A tryptophan, the first of two side by side in a helix, is the landmark of this site on actin-related protein 2/3 complex subunit 3. The binder is a 66-residue helical minibinder. Every structure and shift in binding described here is predicted, not measured.

Target: MPAYHSSLMDPDTKLIGNMALLPIRSQFKGPAPRETKDTDIVDEAIYYFKANVFFKNYEIKNEADRTLIYITLYISECLKKLQKCNSRSQGEKEMYTLGITNFPIPGEPGFPLNAIYAKPASKQEDETMRAYLQQLRQETGLRLCDKVFDPQNDKPSKWWTCFVKRQFMNKSLSGPGQ

Starting binder: NTEGDREFLDFLYKLLLKFLKEAGGDKEERKKLIKEFIEFAKFIFEDNPEIFKIIIKMEEEYKRSQ

Backbone model:
């Protein structure tokens, strides 16, 4: 079963818990290192989302895949909100609000994949992890609006919104192991 | 990542073949499935020109077989 893995892990990549603290190009303040290249983990997650949504078995090769998976799950939440928006401007407001929502982090009740993520080892690591994940959410939401809204009619693309139901050709992908 | 995208296209194509087998001899359902596959594949691979060219060739071949 094909699953896209992050190509951004290297020996010098810093960790927070067992997630890679990967650089991003971001206008939002936070602990992420500045990425100077054209492609970062947020770009990678948005590009790979179209494939990864078909495959629920998240195979982890390294710590960058945990960061990739987090963003992937967040994109799903974004699309749930965006499918209900009547304009790009409304979508941007919804993404701003969602990005700064106080979501749980690894180790807290409600974090969806606690079994494969490590909780922070200290209060300082807790604060950094929380800030990094918020920074990832804010950047993801901003960039996703550029992808989802059709410039011709200012409405969410039907193809992006079909991923909310995990459907392909009017058929559900919610089978065993998916 | 063109190698990964080729594998994904192959996966989608195999899924189409499964749906075509389920449709049996229903010509209208088969036409609908093929058209939706082509449209969806164009969306999926819109940012990969190499893969997109393959999809266009598939579409042209299908139209000639009509």
């Amino acid at each position: 079963m094909p699953a896209y893995h992050s190509s951004l892990m290297d020996p010098d990549t810093k960790l927070i818990g067992n997630m890679a603290l990967l650089p991003i190009r971001s206008q939002f303040k936070g602990p992420a290192p500045r990425e100077t290249k054209d492609t970062d983990i947020v770009d990678e997650a948005i590009y790979y989302f179209k494939a990864n949504v078909f495959f629920k078995n998240y195979e982890i090769k390294n710590e960058a895949d945990r960061t990739l998976i987090y963003i992937t799950l967040y994109i799903s939440e974004c699309l749930k909100k965006l499918q209900k928006c009547n304009s790009r401007s409304q979508g941007e407001k919804e993404m701003y609000t969602l990005g700064i929502t106080n979501f749980p982090i690894p180790g807290e009740p409600g974090f969806p994949l606690n079994a494969i993520y490590a909780k922070p080892a200290s209060k300082q690591e807790d604060e950094t992890m929380r800030a990094y994940l918020q920074q990832l959410r804010q950047e993801t939401g901003l960039r996703l609006c550029d992808k989802v809204f059709d410039p011709q009619n200012d409405k969410p693309s039907k193809w992006w919104t079909c991923f909310v139901k995990r459907q392909f050709m009017n058929k559900s992908l919610s089978g065993p192991g998916q | 990542n063109t190698e990964g995208d080729r594998e994904f296209l192959d996966f989608l194509y195999k899924l189409l073949l499964k749906f075509l087998k389920e449709a049996g001899g229903d010509k209208e359902e088969r036409k609908k499935l093929i058209k939706e596959f082509i449209e969806f594949a164009k969306f999926i691979f819109e940012d990969n020109p190499e893969i997109f060219k393959i999809i266009i060739k598939m579409e042209e071949e299908y139209k000639r077989s009509q």

Each mutant is built on the running best and compared with it. Residues belong to the binder unless labelled as the target's.

The first mutant is G4→M/F8→M/E36→F. The starting design has no reliable placement on the target, so the old residues have no contacts to describe. What these changes do to predicted binding is leave it about as is. The extra hydrophobic surface doesn't settle the binder anywhere, and the start remains the running best.

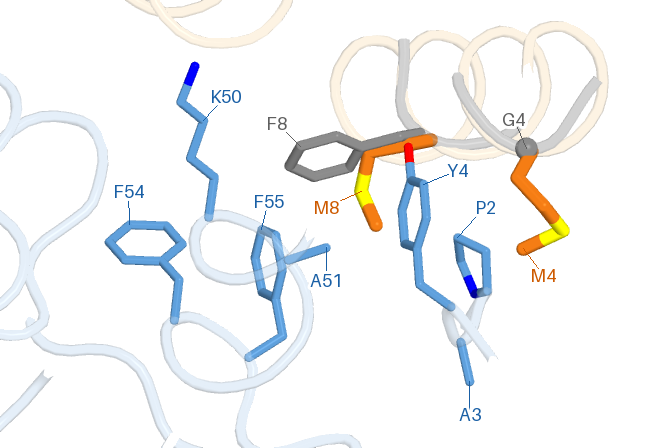
F8→M and G4→M, with old side chains gray, new ones orange, and target residues including Y4, K50 and F54 blue. Only one of the repeated predictions is pictured each time, with dashes for its possible hydrogen bonds; the text goes by what most predictions agree on, which may be fewer bonds.

Next is L15→N/E61→K, in helices 1 and 3, again with no known contacts beforehand. For this variant, the predicted affinity improves, and it becomes the running best. The binder now has a defined pose, yet neither new residue keeps a contact with the target, so the contacts don't explain the gain.

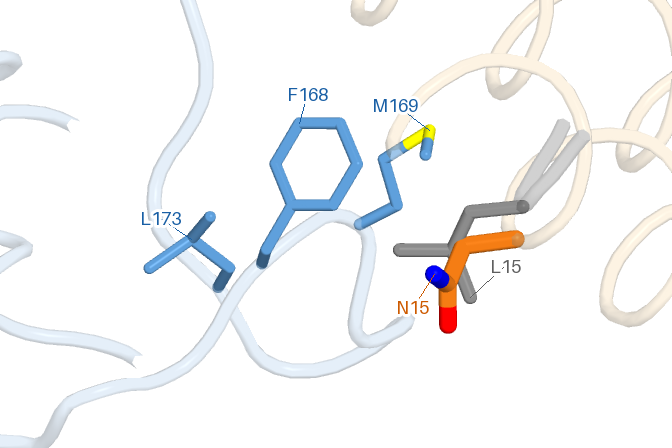
L15→N with target F168, M169 and L173.

In G4→W/E36→I/F43→M, the old G4 makes a backbone hydrogen bond to target Y4, and E36 grazes target W159. F43, in helix 2, lies against target K50, W159, W160 and F163, with a backbone hydrogen bond to that lysine. Bearing these substitutions, the binder is predicted to bind less strongly. Its placement becomes uncertain, perhaps because methionine fills the aromatic patch less well or tryptophan crowds position 4.

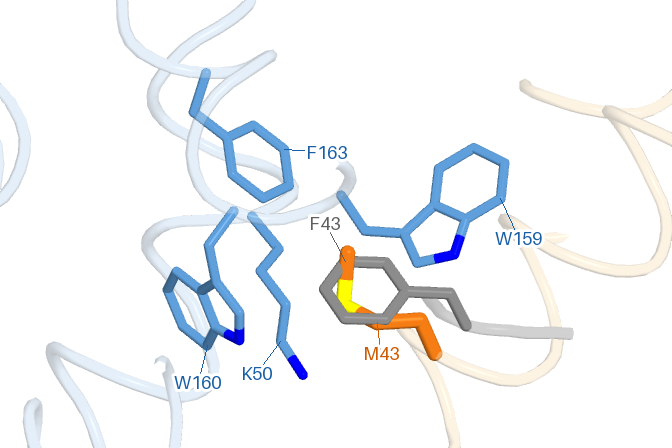
F43→M with target K50, W159, W160 and F163.

In N1→S/D5→S/K32→E/M58→L, only D5 starts with steady contacts, hydrogen bonding to target Y4 and Y47. The modelled effect is to strengthen binding, and all four changes carry forward. S5 keeps a hydrogen bond to target Y4, which S1 brushes, while E32 just reaches target M169. Elsewhere E7 and F11 meet target F55 and F54 respectively, and K18 bonds to the backbone of target S172, though G4 and I44 lose their links to target Y4 and K50. Helix 1 may simply be seating better.

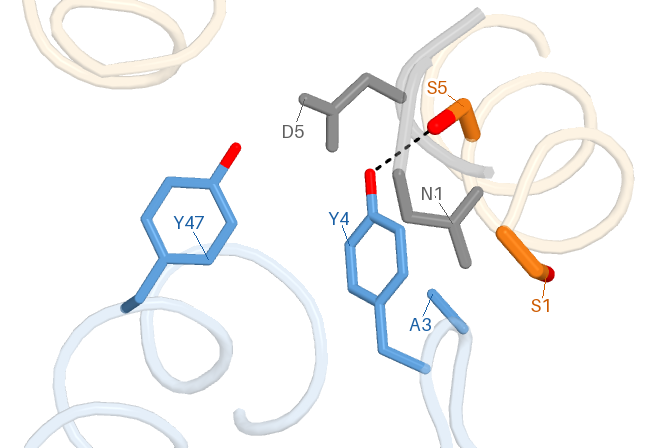
D5→S and N1→S with target A3, Y4 and Y47.

N15→E/F19→D alters the stretch facing the target's C-terminal loop. By now N15 rests on target L173 and bonds to the backbone of target S174, while F19 covers target F168, K171, S172 and L173. For this mutant, computed affinity declines sharply. No dependable pose remains, plausibly because carboxylates are costly to bury against leucine and phenylalanine.

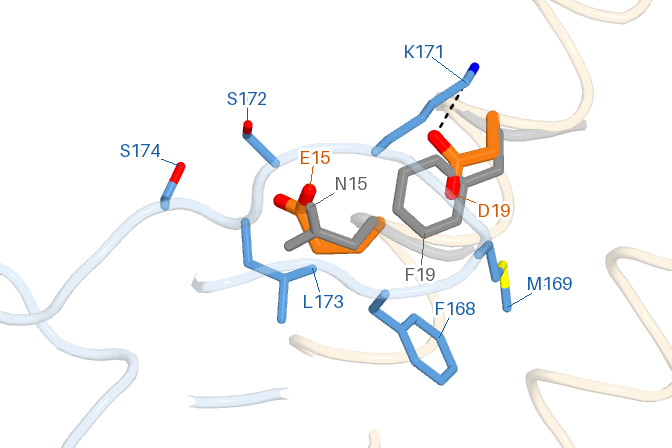
F19→D and N15→E with target F168, K171, L173 and S174.

With E7→A/F8→L/I44→T, the outgoing E7 touches target F55, F8 sits on target K50, A51 and F54, and I44 meets target F163. Carrying these changes, the binder is expected to bind more strongly, making it the running best. L8 and T44 keep their predecessors' partners, and A7 meets target P2. F11 gains target L173, F43 gains target S157, and S5 adds a backbone hydrogen bond to target Y4. Smaller side chains probably let the neighbouring rings settle closer.

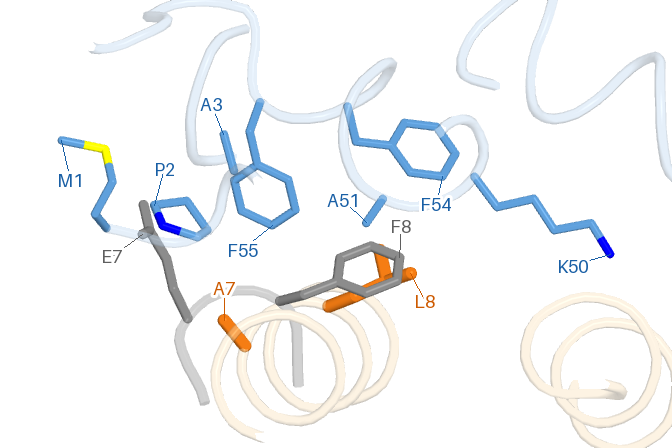
F8→L and E7→A with target P2, K50, A51, F54 and F55.

In G4→V/S5→M, the glycine only skims target P2 and Y4, and the serine hydrogen bonds to that tyrosine. What the pair does to predicted binding is strengthen it, so both are kept. V4 nestles against target Y4 and Y48, and M5 against target Y47 and Y48. L12 picks up target L173 and N48 bonds to target Y47, while K18 and L33 let go of target S172 and K171. Covering the tyrosine rings with nonpolar groups seems worth more than the serine's hydrogen bonds.

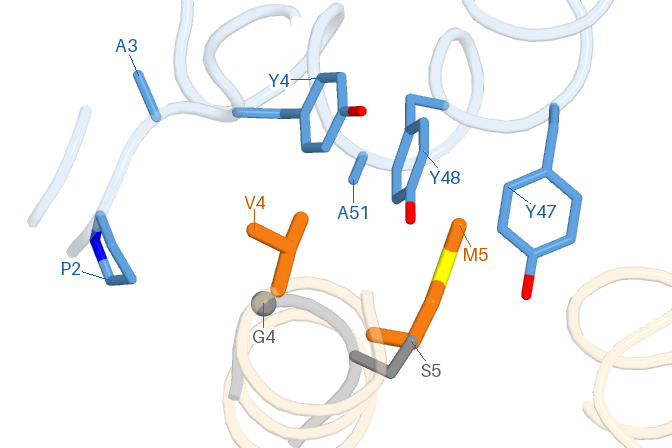
G4→V and S5→M with target Y4, Y47 and Y48.

M5→L/F11→Y replaces that methionine on target Y47 and Y48, along with a ring surrounded by target M1, F54, F55, L173 and S174. For this variant, modelled affinity falls steeply. L5 still reaches both tyrosines. Y11 loses target M1, extends to target G175 and P176, and hydrogen bonds to target R166 and the backbone of target S174; L12 leaves target L173. The new bonds may not repay the cost of burying a hydroxyl, although branched leucine could also fit less well.

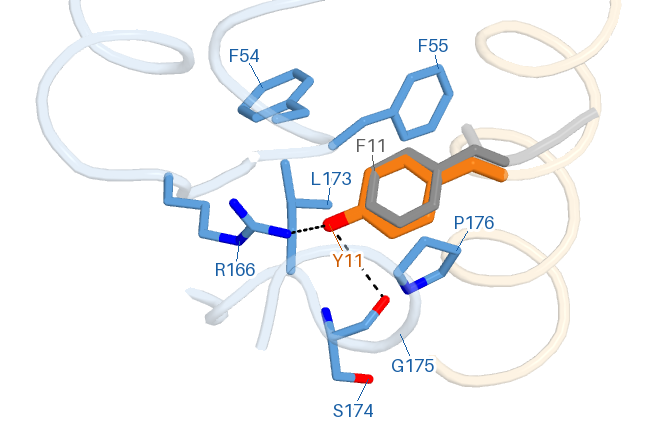
F11→Y with target F54, F55, R166, L173 and S174.

In M5→A/L17→D/E32→K/T44→S, M5 again starts on the target's tyrosines, L17 has no steady partner, and E32 grazes target M169. T44 contacts target K50 and F163, with a backbone hydrogen bond to the lysine. With these substitutions, the binder is predicted to hold the target less strongly. A5, D17 and K32 make no lasting contact, and S44 merely brushes target K50. E29's salt bridge to target K171 and N48's bond to target Y47 also go. Lost packing at positions 5 and 44 is the likeliest cause.

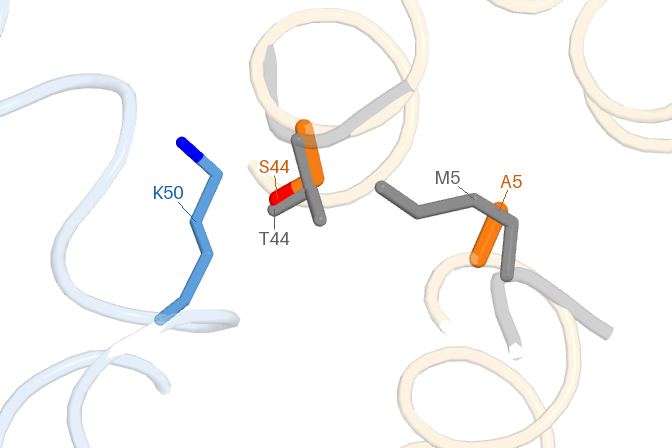
T44→S and M5→A with target K50, the old binder laid onto the new pose.

Now take L8→F/L12→V/F19→Y/D47→Y. L8 lies on target K50, A51 and F54, L12 on target L173, and F19 on target F168, K171 and L173; D47 touches target Y47 and pairs with target K147. The computed effect is to weaken binding greatly. F8 and V12 lack steady contacts, Y19 trades target L173 for a bond to the backbone of target S172, and the binder's new Y47 meets target Y4 and Y47 without the salt bridge. E22 and L33 gain target K171, but M5 loses its tyrosines and F11 loses target F54. Since phenylalanine made contact from position 8 earlier, the combination probably displaces helix 1.

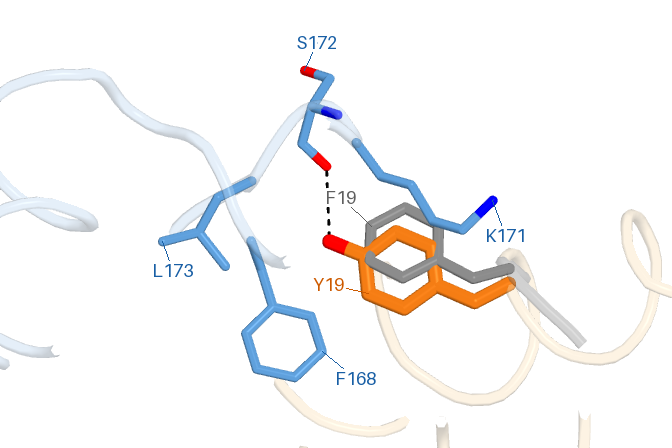
F19→Y with target F168, K171, S172 and L173.

E29→D/E39→D/F40→R/F43→L lies wholly in helix 2. E29 pairs with target K171, E39 leans on target W159, F40 sits among target W159, C162, F163, F168 and L173, and F43 among target K50, S157, W159, W160 and F163. For this mutant, predicted affinity drops a long way. The binder has no convincing placement, and a charged arginine in the hydrophobic hollow is the leading suspect.

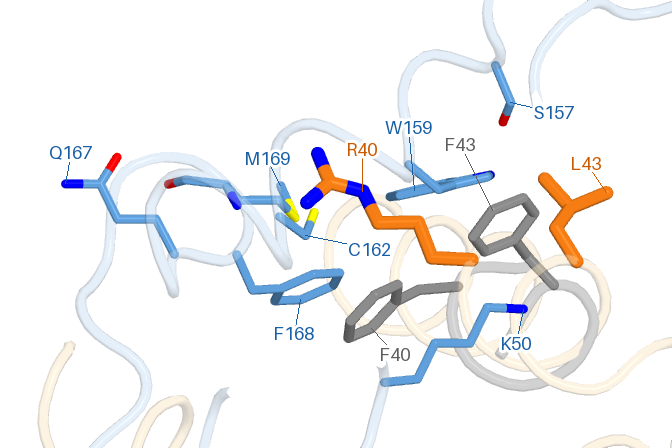
F40→R and F43→L, laid onto the earlier design's pose, with target K50, W159, C162 and F168.

In N15→S/E22→R/F37→Y/F43→L, N15 starts on target L173 and S174, E22 brushes target K171, F37 touches target F168, and F43 occupies its patch beside target W159. Bearing these changes, the binder is expected to bind far less strongly. It adopts a different pose, with S15 grazing target W159 and C162, Y37 on target W159, and R22 and L43 without steady partners. Losing the ring at 43 may help unseat the previous arrangement.

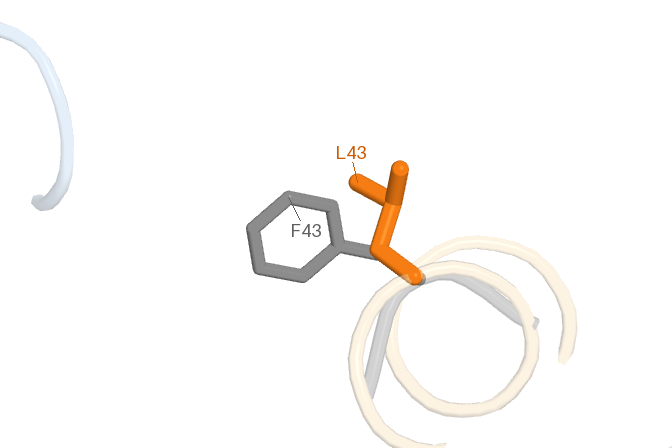
F43→L, the old binder laid onto the new pose, with no target residue near enough to draw.

F11→E/E22→Y/F40→W/F43→Y replaces the ring on target F54 and F55, the glutamate grazing target K171, and both rings on target W159 and F163. What this does to modelled binding is weaken it severely. No trustworthy pose emerges. A charge in F11's nonpolar surroundings could be responsible, as could larger rings at 40 and 43.

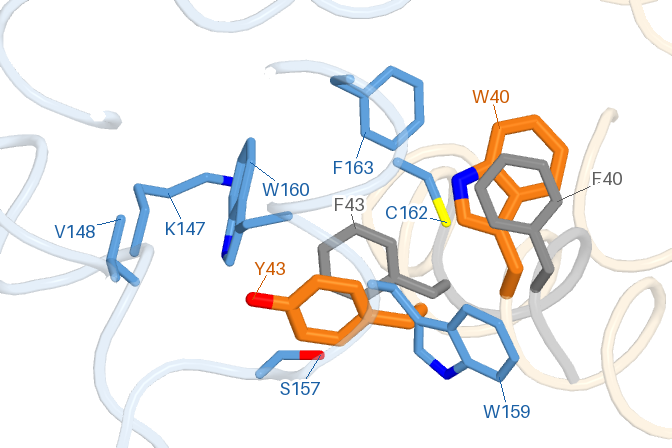
F40→W and F43→Y, laid onto the earlier design's pose, with target K147, W159, W160 and F163.

F11→Y/F40→V/F43→I starts from the same three phenylalanines and their contacts. For this variant, computed affinity declines heavily. The placement is again unresolved; short, beta-branched side chains probably cannot fill the space of the helix 2 rings, and they favor helices less.

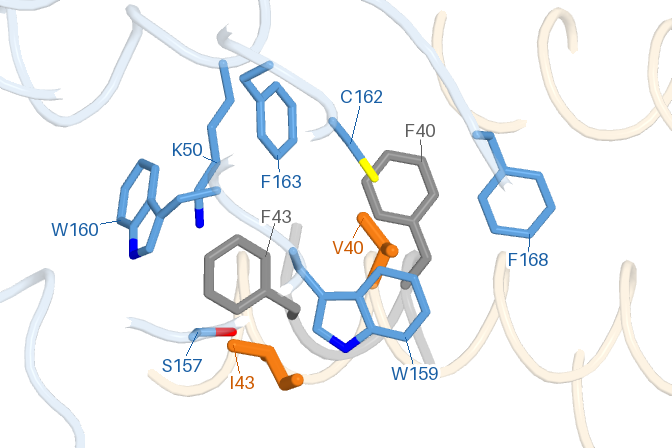
F40→V and F43→I, laid onto the earlier design's pose, with target W159, W160, F163 and F168.

In S1→V/E36→W, S1 only grazes target Y48, while E36 forms a salt bridge with target K158 and lies along target W159, F168 and M169. With this pair, the binder is predicted to bind much less strongly. W36 keeps those neighbours but cannot form the bridge, V1 has no steady contact, and L33 gains target K171. The charge pairing may matter more than added bulk, though the two changes aren't separated.

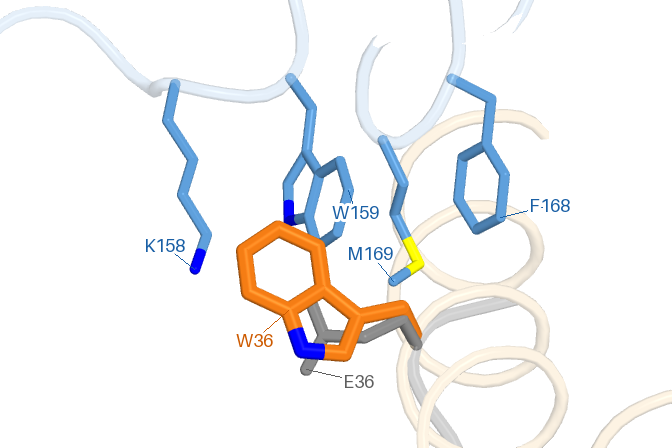
E36→W with target K158, W159, F168 and M169.

M5→S/F11→Y/N15→A/F40→W involves M5 on target Y47 and Y48, F11 on target F54 and F55, N15 bonded to target S174, and F40 in the hollow by target W159. The predicted effect is to weaken binding drastically. With no reliable pose to inspect, crowding at 11 and 40 and lost contacts at 5 and 15 are all plausible causes.

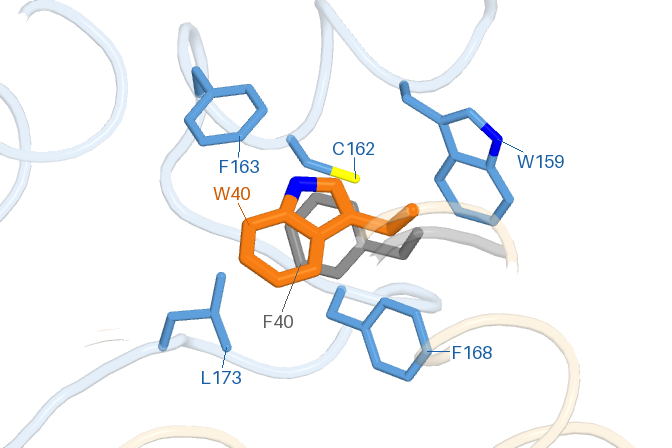
F40→W, laid onto the earlier design's pose, with target W159, C162, F163, F168 and L173.

The overall best is therefore the design reached with G4→V/S5→M. Relative to the start it carries N1→S/G4→V/D5→M/E7→A/F8→L/L15→N/K32→E/I44→T/M58→L/E61→K, and it is predicted to bind far better, with a confidently modelled interface.

Final binder: STEVMRALLDFLYKNLLKFLKEAGGDKEERKELIKEFIEFAKFTFEDNPEIFKIIIKLEEKYKRSQ

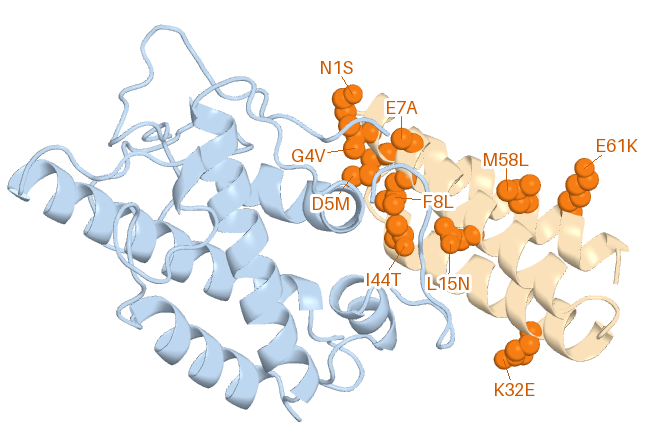
The final complex, with the target pale blue, the binder pale orange, and side chains that differ from the start as orange spheres.

Every mutant combines changes, so preferences at single positions are inferences. The predictions favor a core of phenylalanines: F40 and F43 against target W159 and F163, F11 between target F54, F55 and L173, and F19 on target F168 and L173. They also favor nonpolar V4 and M5 over the target's tyrosines, and modestly sized A7, L8 and T44 beside the core. Around the rim they favor matched polar groups, with N15 bonding to the backbone of target S174, and E29, E36, E46 and D47 pairing with target K171, K158, K50 and K147 respectively.

The predictions disfavor designs that put charge into the phenylalanine positions, shrink or enlarge those rings, cut back M5, or swap the acids at 36 and 47 for aromatics. Even tyrosine in place of a core phenylalanine appears only in mutants with weaker predicted binding, despite the hydrogen bonds it can add.